The binder covers a mostly helical surface on a ubiquinol-cytochrome C chaperone family protein from Afifella, shown here as a sequence that may be just one domain of it. On this surface, aromatic and aliphatic side chains lie among charged ones. The starting design is a 79-residue minibinder that meets them with two helices.

Target: MRRFFARFARHQATPAEALYASVVAASRQKALYDTYGVPDTLEGRFEMLAMHLFACVHSLTLGHQKDPELARDVAEVFVQEMDTTLREMGISDKRVPRRMKALFSAYGGRLGAYGASLTGEGEPLEEVLGRNIYDEGADPDLPVRLAAYLRFVLAELQEAPVAAFREGRPPFPPAHDLPAAAPPPSPAASEIAR

Starting binder: MLTERQERQLRTFSSAIDKLKRYYDETMEELREVREELRRSGGRSRELRREVRRLKKEAQGLSKFIQELEEFRELVLRE

Co-folded model of the target and the binder:
Amino acid sequence: MRRFFARFARHQATPAEALYASVVAASRQKALYDTYGVPDTLEGRFEMLAMHLFACVHSLTLGHQKDPELARDVAEVFVQEMDTTLREMGISDKRVPRRMKALFSAYGGRLGAYGASLTGEGEPLEEVLGRNIYDEGADPDLPVRLAAYLRFVLAELQEAPVAAFREGRPPFPPAHDLPAAAPPPSPAASEIAR
Amino acid sequence: MLTERQERQLRTFSSAIDKLKRYYDETMEELREVREELRRSGGRSRELRREVRRLKKEAQGLSKFIQELEEFRELVLRE
């Protein structure tokens, strides 16, 4: 985690580099791995990075104030930084390209699944999160809680001025401060009772 | 005619898109090879069928990421 920030701190960071650092910091919030039960593994950490990057890019392209150029630039930083990240983890030069293909493919899949869920055309968000993040047999409430967190993140980012993103300080809410309000009731539970 | 800003942005887009397209091309080449091997086995290898599914999913995910970056490129060019 902190090695990502040390690299950017040694250079005058571009807006995209500063924004990416903020996305990484949001993905490393302790509560995600404690309260929300995300597995603290390479896979779980990647899923949180991908989720927050999606939220950031989604807001810059579909939010009230848009900057699709910055959205593209932060995605490029993500592509470039993954090589460094894998090598710092000790993955050999020969194995890095295959791992990067898998990670970038997974991110592409999340763009599709999260995007479709938010338009109402795909799986409910809790199902996307459940099957991608949690093991079978995990507490079924965890994906529901994480979905509520993601919806809260998206709502906060949607209202943010684009200048906050350009300064590398998008208003990612603290994960431990999520309001106690329950997610909307599932229509499927109501339909099943019929 | 492109502005200086648009030219800078296109150079940046090209780097990320090119890397992802190379990965996509590698995945499609591997998929072609595995499909050929599966065809020679008479379609019976469960392992080769699983590999085809994996490679198709990988190509699909890479394609979606490439599509996202190309959509940003189109927006830049319209400005």

Every structure and outcome described here comes from computational prediction, with no measurement behind it. Each round makes replacements in the binder and compares the result with the working design, the best one so far.

## Round 1: Leu62Asp

Leu62Asp brings a large predicted loss and is dropped. Leu62, in the binder's second helix, rests against the target's Phe104 and Ser105, whereas the variant cannot be placed reliably on the target. A carboxylate pays heavily for leaving water, which probably makes it a poor neighbor for the Phe104 ring.

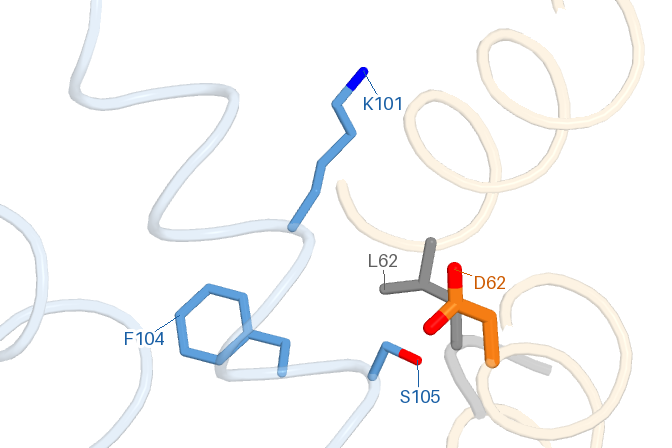
Leu62Asp, laid onto the earlier pose near target Lys101, Phe104 and Ser105, with the old side chain gray, the new one orange and target residues blue, as in all close-ups. Only one of the repeated predictions is pictured each time, with dashes for its possible hydrogen bonds; the text goes by what most predictions agree on, which may be fewer bonds.

## Round 2: Ala16Leu

Ala16Leu is predicted to be very harmful and is discarded. Ala16, in the first helix, sits against target Glu76. With leucine, no dependable binding arrangement emerges, suggesting that there is room for a methyl group here but little more.

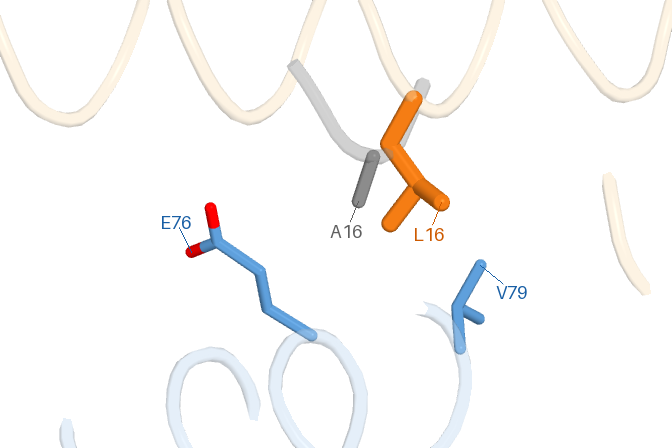
Ala16Leu beside target Glu76 and Val79.

## Round 3: Leu75Tyr

The predicted effect of Leu75Tyr is neutral, so leucine stays. Near the end of the second helix, either side chain leans on target Pro68. Binder Glu58 adds contacts with target Lys101 and Ser105, without overall benefit. Position 75 appears to accommodate a ring without profiting from it.

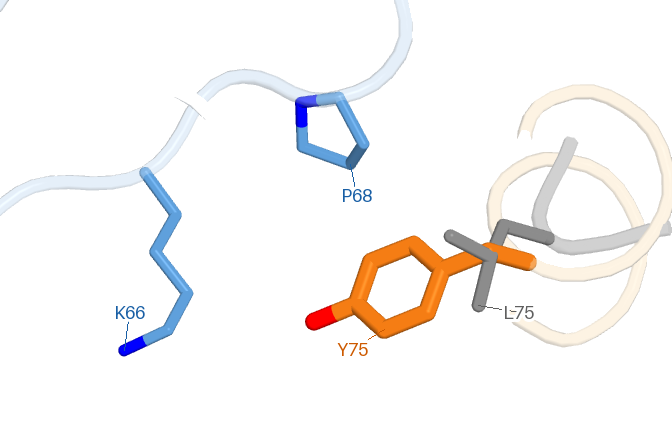
Leu75Tyr beside target Lys66 and Pro68.

## Round 4: Phe65Met

Phe65Met gives a predicted loss and is not kept. From the second helix, Phe65 reaches a hydrophobic patch formed by target Phe78, Val79, Phe104 and Tyr107. Methionine keeps the aromatic partners but loses Val79, and binder Tyr23 and Leu62 both part from Phe104. New salt bridges from binder Arg5 and Arg8 do not compensate. A flexible chain probably fills the patch less well than a broad ring.

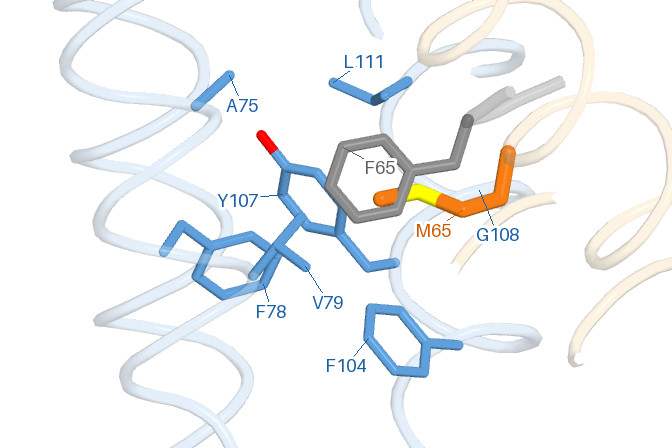
Phe65Met among target residues including Phe78, Val79, Phe104 and Tyr107.

## Round 5: Arg5Trp

Arg5Trp is predicted to be harmless, though no improvement, and is set aside. Arg5, early in the first helix, only grazes target Glu69, and tryptophan finds no lasting partner. Such a peripheral position seems to matter little.

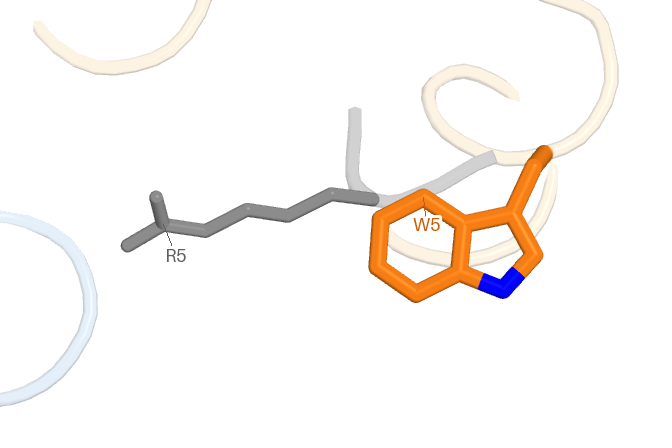
Arg5Trp, with the old binder laid onto the new pose and no target residue near enough to draw.

## Round 6: Arg5Tyr/Glu26Arg/Glu68Pro

Arg5Tyr/Glu26Arg/Glu68Pro produces a large predicted loss and is rejected. The variant's position on the target is uncertain. Besides altering peripheral Arg5, it turns Glu26, the salt-bridge partner of target Lys101, into a like charge. It also puts a helix-breaking proline where Glu68 lay against target Leu111. Either could be damaging, but their effects cannot be separated.

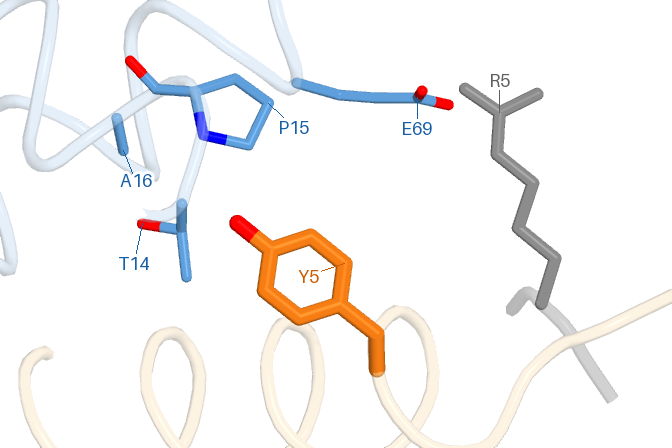
Arg5Tyr, laid onto the earlier pose near target Thr14, Pro15, Ala16 and Glu69.

## Round 7: Phe65Leu

For Phe65Leu the predicted effect is negative, and phenylalanine remains. Leucine still touches target Phe104 and Tyr107 but no longer reaches Phe78 or Val79. As with methionine, hydrophobicity alone seems insufficient without the size and shape of the ring.

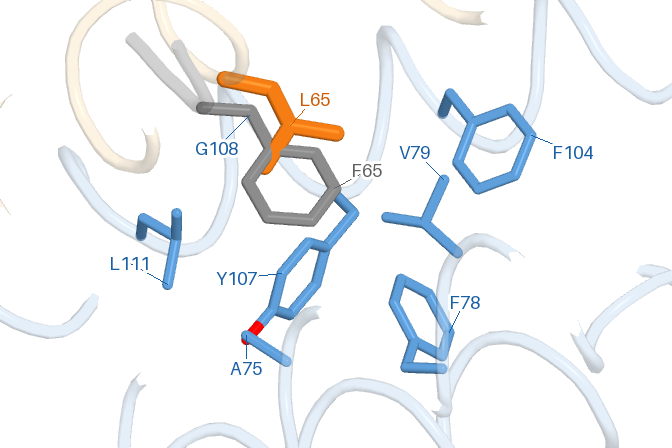
Phe65Leu among target residues including Phe78, Val79, Phe104 and Tyr107.

## Round 8: Phe65Ile/Leu69Gln/Phe72Met

Phe65Ile/Leu69Gln/Phe72Met is predicted to be strongly harmful and goes no further. No trustworthy complex is obtained. The second helix loses the ring at 65 and also that of Phe72, which lay against target Val57, Thr61, Ala71 and Arg72. Between them, Leu69, lightly touching target Arg72 and Ala75, becomes polar. Together these changes probably erode the helix's nonpolar face, though the share of each is unknown.

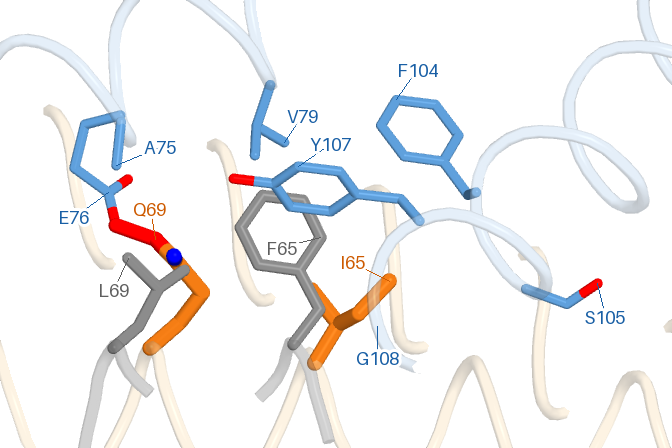
Phe65Ile and Leu69Gln near target residues including Ala75, Val79, Phe104 and Tyr107.

## Round 9: Ser15Tyr

Ser15Tyr yields a predicted gain and enters the working design. In the first helix, serine just brushes target Gln80, and tyrosine is similarly marginal against Glu76. Farther away, binder Glu58 and Leu62 come to rest on target Lys101. The binder may be settling differently, but the tyrosine's own contacts do not explain the gain.

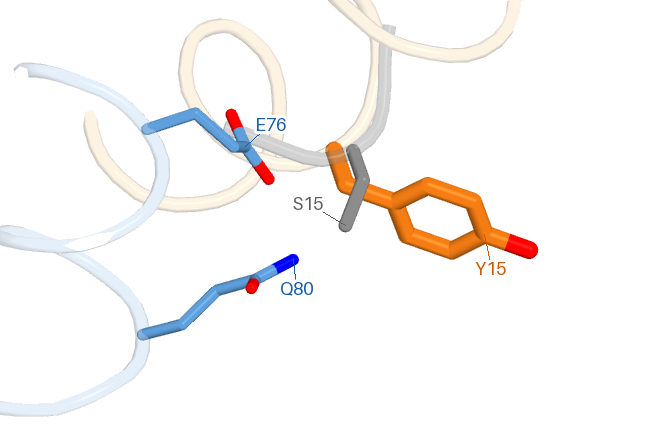
Ser15Tyr beside target Glu76 and Gln80.

## Round 10: Phe65Met

With Tyr15 present, Phe65Met causes a large predicted loss and is not adopted. Methionine retains target Phe104 and Tyr107 but loses Phe78 and Val79, and the binder moves. Its Arg5 and Gln9 gain polar contacts, while its Ala16 leaves target Glu76 and Val79 and its Tyr23 leaves Phe104. The ring at 65 may therefore help seat both helices.

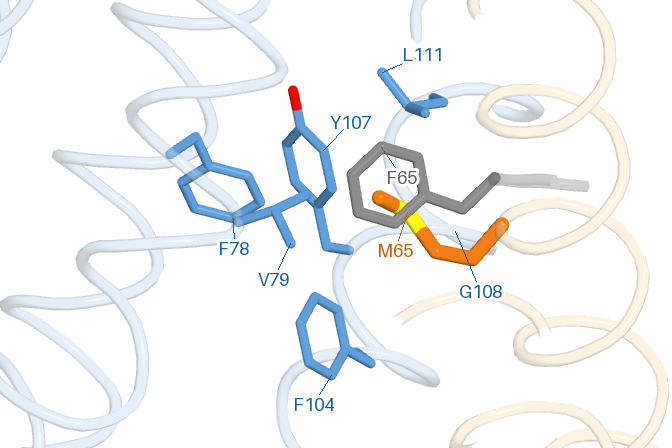
Phe65Met near target Phe78, Val79, Phe104, Tyr107, Gly108 and Leu111.

## Round 11: Thr27Trp

The predicted effect of Thr27Trp is strongly negative, so threonine stays. Thr27, in the first helix, makes only glancing contact with target Lys101, yet the variant has no well-defined placement. The bulky indole may crowd this region: a light contact need not mean spare room.

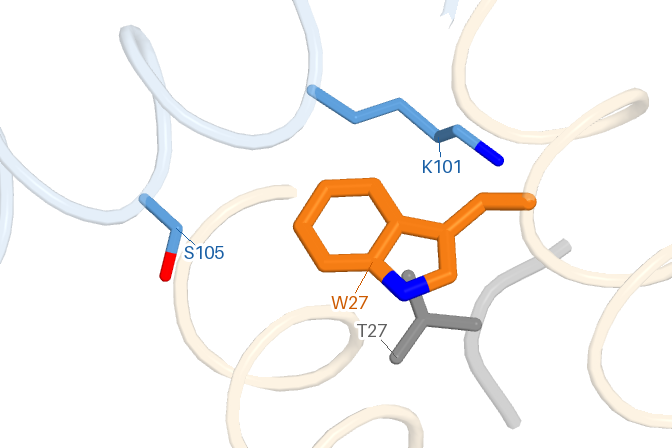
Thr27Trp beside target Lys101 and Ser105.

## Round 12: Lys19Val

Lys19Val is predicted to be helpful and joins Tyr15 in the working design. This first-helix lysine skims target Val79 and Met100, while valine makes no persistent contact. Removing a charge from beside nonpolar residues may help. Elsewhere, binder Arg8 gains a salt bridge to target Glu76 and binder Gln9 a hydrogen bond to Asp73. However, binder Arg5 approaches the like-charged target Arg72, and some packing on Glu76 and Lys101 disappears, so the cause remains uncertain.

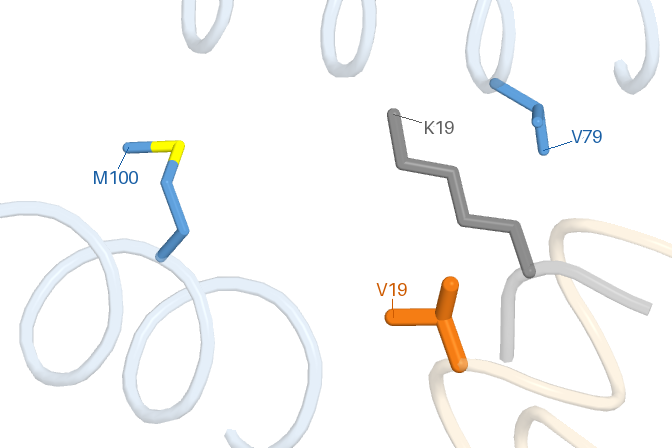
Lys19Val beside target Val79 and Met100.

## Round 13: Leu62Phe/Phe72Tyr/Val76Thr

A large predicted loss follows Leu62Phe/Phe72Tyr/Val76Thr, and the set is dropped. Phe62 extends leucine's contact with target Ser105 to Lys101 and Phe104. But binder position 72 trades target Ala71, Arg72 and Ala75 for Val57 and Thr61, and position 76 leaves Arg72 to hover by Pro68 and Glu69. The binder shifts, losing the new polar links from its Arg8 and Gln9. The added hydroxyls may disturb nonpolar packing, although no replacement is tested alone.

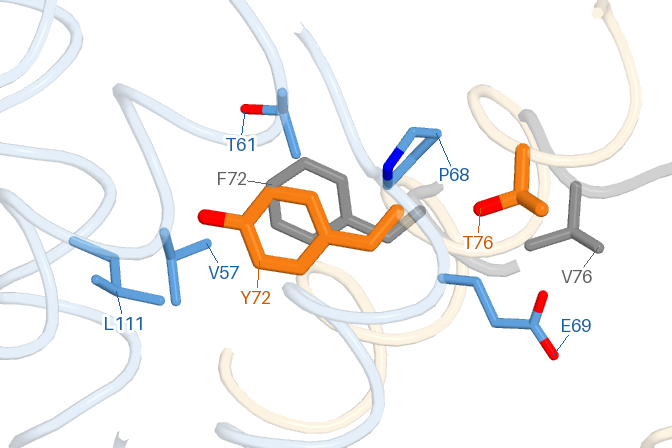
Phe72Tyr and Val76Thr near target Val57, Thr61, Pro68, Glu69 and Leu111, with the old binder laid onto the new pose.

## Round 14: Tyr23Ile/Glu58Arg/Leu62Lys

Tyr23Ile/Glu58Arg/Leu62Lys is predicted to be very harmful and is abandoned. In the working design, Tyr23 lies against target Lys101, Glu58 forms a salt bridge with it, and Leu62 touches Ser105. The variant cannot be positioned with confidence. Replacing that salt bridge with positive charges around Lys101 is a plausible cause, though Ile23 may contribute.

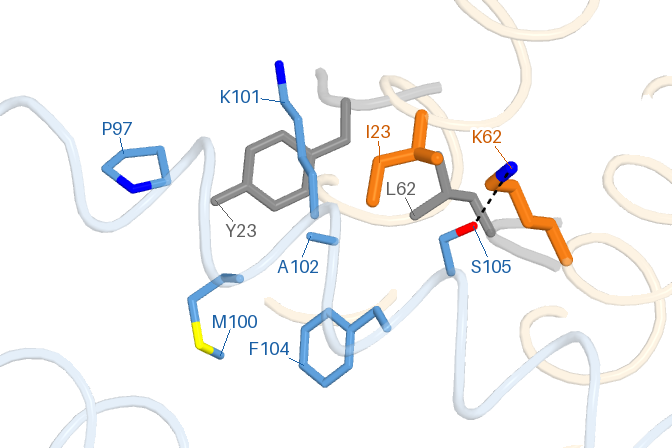
Tyr23Ile and Leu62Lys near target residues including Met100, Lys101, Phe104 and Ser105.

## Round 15: Lys57Ile

Lys57Ile leaves predicted binding essentially unchanged and is not taken up. Lys57, in the second helix, lies near the like-charged target Arg131, whereas isoleucine grazes Ser105. Target Arg72 gains a backbone hydrogen bond with binder Leu75 but loses contact with binder Val76. Any repulsion relieved is apparently minor or offset.

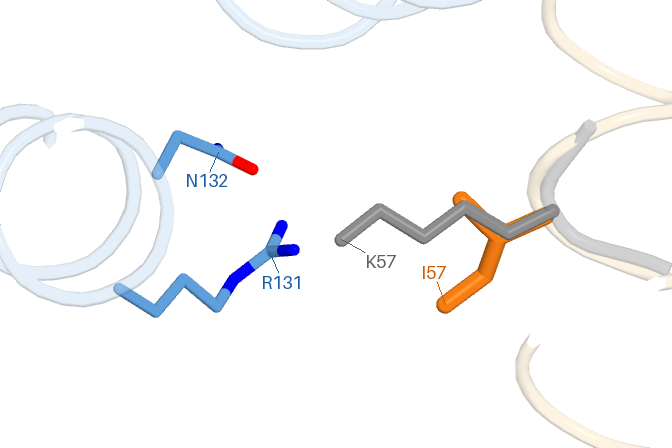
Lys57Ile beside target Arg131 and Asn132.

## Round 16: Tyr23Trp/Glu58His/Glu79Arg

Tyr23Trp/Glu58His/Glu79Arg has a strongly negative predicted effect and is discarded. No reliable complex results. Arg79, at the binder's tail, removes a like-charge pairing with target Glu69, which looks favorable. Yet tryptophan adds bulk where Tyr23 met target Lys101, and histidine gives up the Glu58 salt bridge to that lysine. Disruption there is a reasonable but unproven explanation.

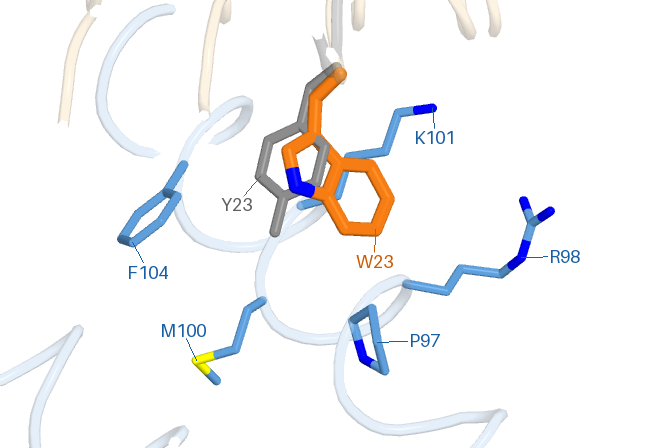
Tyr23Trp, laid onto the earlier pose near target Pro97, Arg98, Met100, Lys101 and Phe104.

## Round 17: Tyr23Leu/Lys57Ile/Leu62Phe

Tyr23Leu/Lys57Ile/Leu62Phe delivers a predicted gain, and all three replacements are kept. Leu23 retains contact with target Lys101 and adds Val96. Phe62 spans target Lys101, Phe104 and Ser105, where leucine touched only Ser105, and Ile57 again brushes Ser105. Binder Tyr15 now hydrogen-bonds to target Asp93 and binder Thr12 meets Val79, although binder Leu20 leaves Phe104.

Since Lys57Ile alone is neutral, better nonpolar packing at 23 and 62 is a plausible source, but the credit belongs to the combination. Phe62 makes the same contacts in round 13, so their value evidently depends on the rest of the interface.

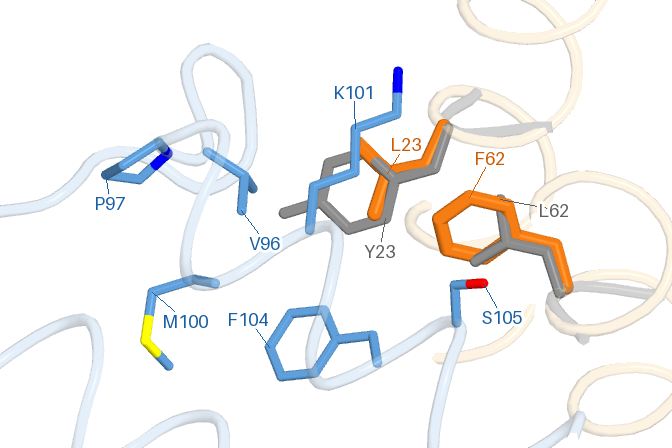
Tyr23Leu and Leu62Phe near target Val96, Pro97, Met100, Lys101, Phe104 and Ser105.

## What this target wants

The best design overall carries Ser15Tyr/Lys19Val/Tyr23Leu/Lys57Ile/Leu62Phe. It shows a large predicted gain over the start, and its interface is modelled with confidence.

Final binder: MLTERQERQLRTFSYAIDVLKRLYDETMEELREVREELRRSGGRSRELRREVRRLKIEAQGFSKFIQELEEFRELVLRE

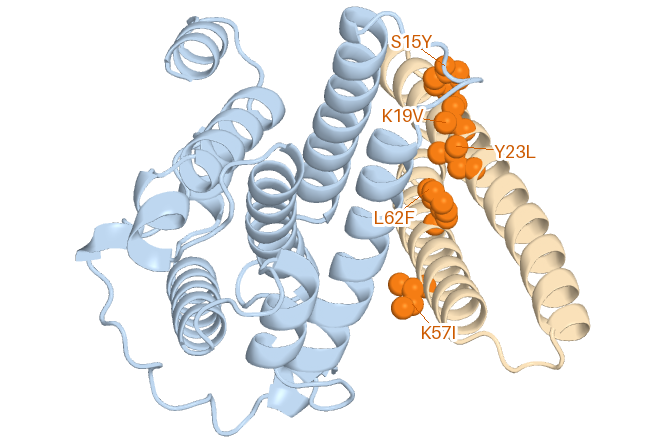
The final complex, with the target pale blue, the binder pale orange and side chains that differ from the start as orange spheres.

The predictions favor a nonpolar face on the second helix. The clearest preference is for phenylalanine at binder position 65, against target Phe78, Phe104 and Tyr107, where methionine and leucine both fall short. Position 62 suits leucine or, in the final combination, phenylalanine. Binder Phe72 and Val76 rest on target Arg72, though their importance is never isolated.

On the first helix, the predictions favor small residues at 16 and 27, tyrosine at 15, valine at 19 and, with its accompanying replacements, leucine at 23. Complementary polar groups complete the modelled interface: binder Glu26 and Glu58 pair with target Lys101, Arg8 and Gln9 with target Glu76, and Tyr15 and Arg22 with target Asp93. Binder positions 5, 57 and 75 tolerate the single replacements tried.

The predictions argue against charge at 62, bulk at 16 or 27, and losing the ring at 65. More tentatively, because the evidence comes from combined replacements, they discourage proline within the second helix, hydroxyls at 72 and 76, and giving up the acidic side chains that face target Lys101.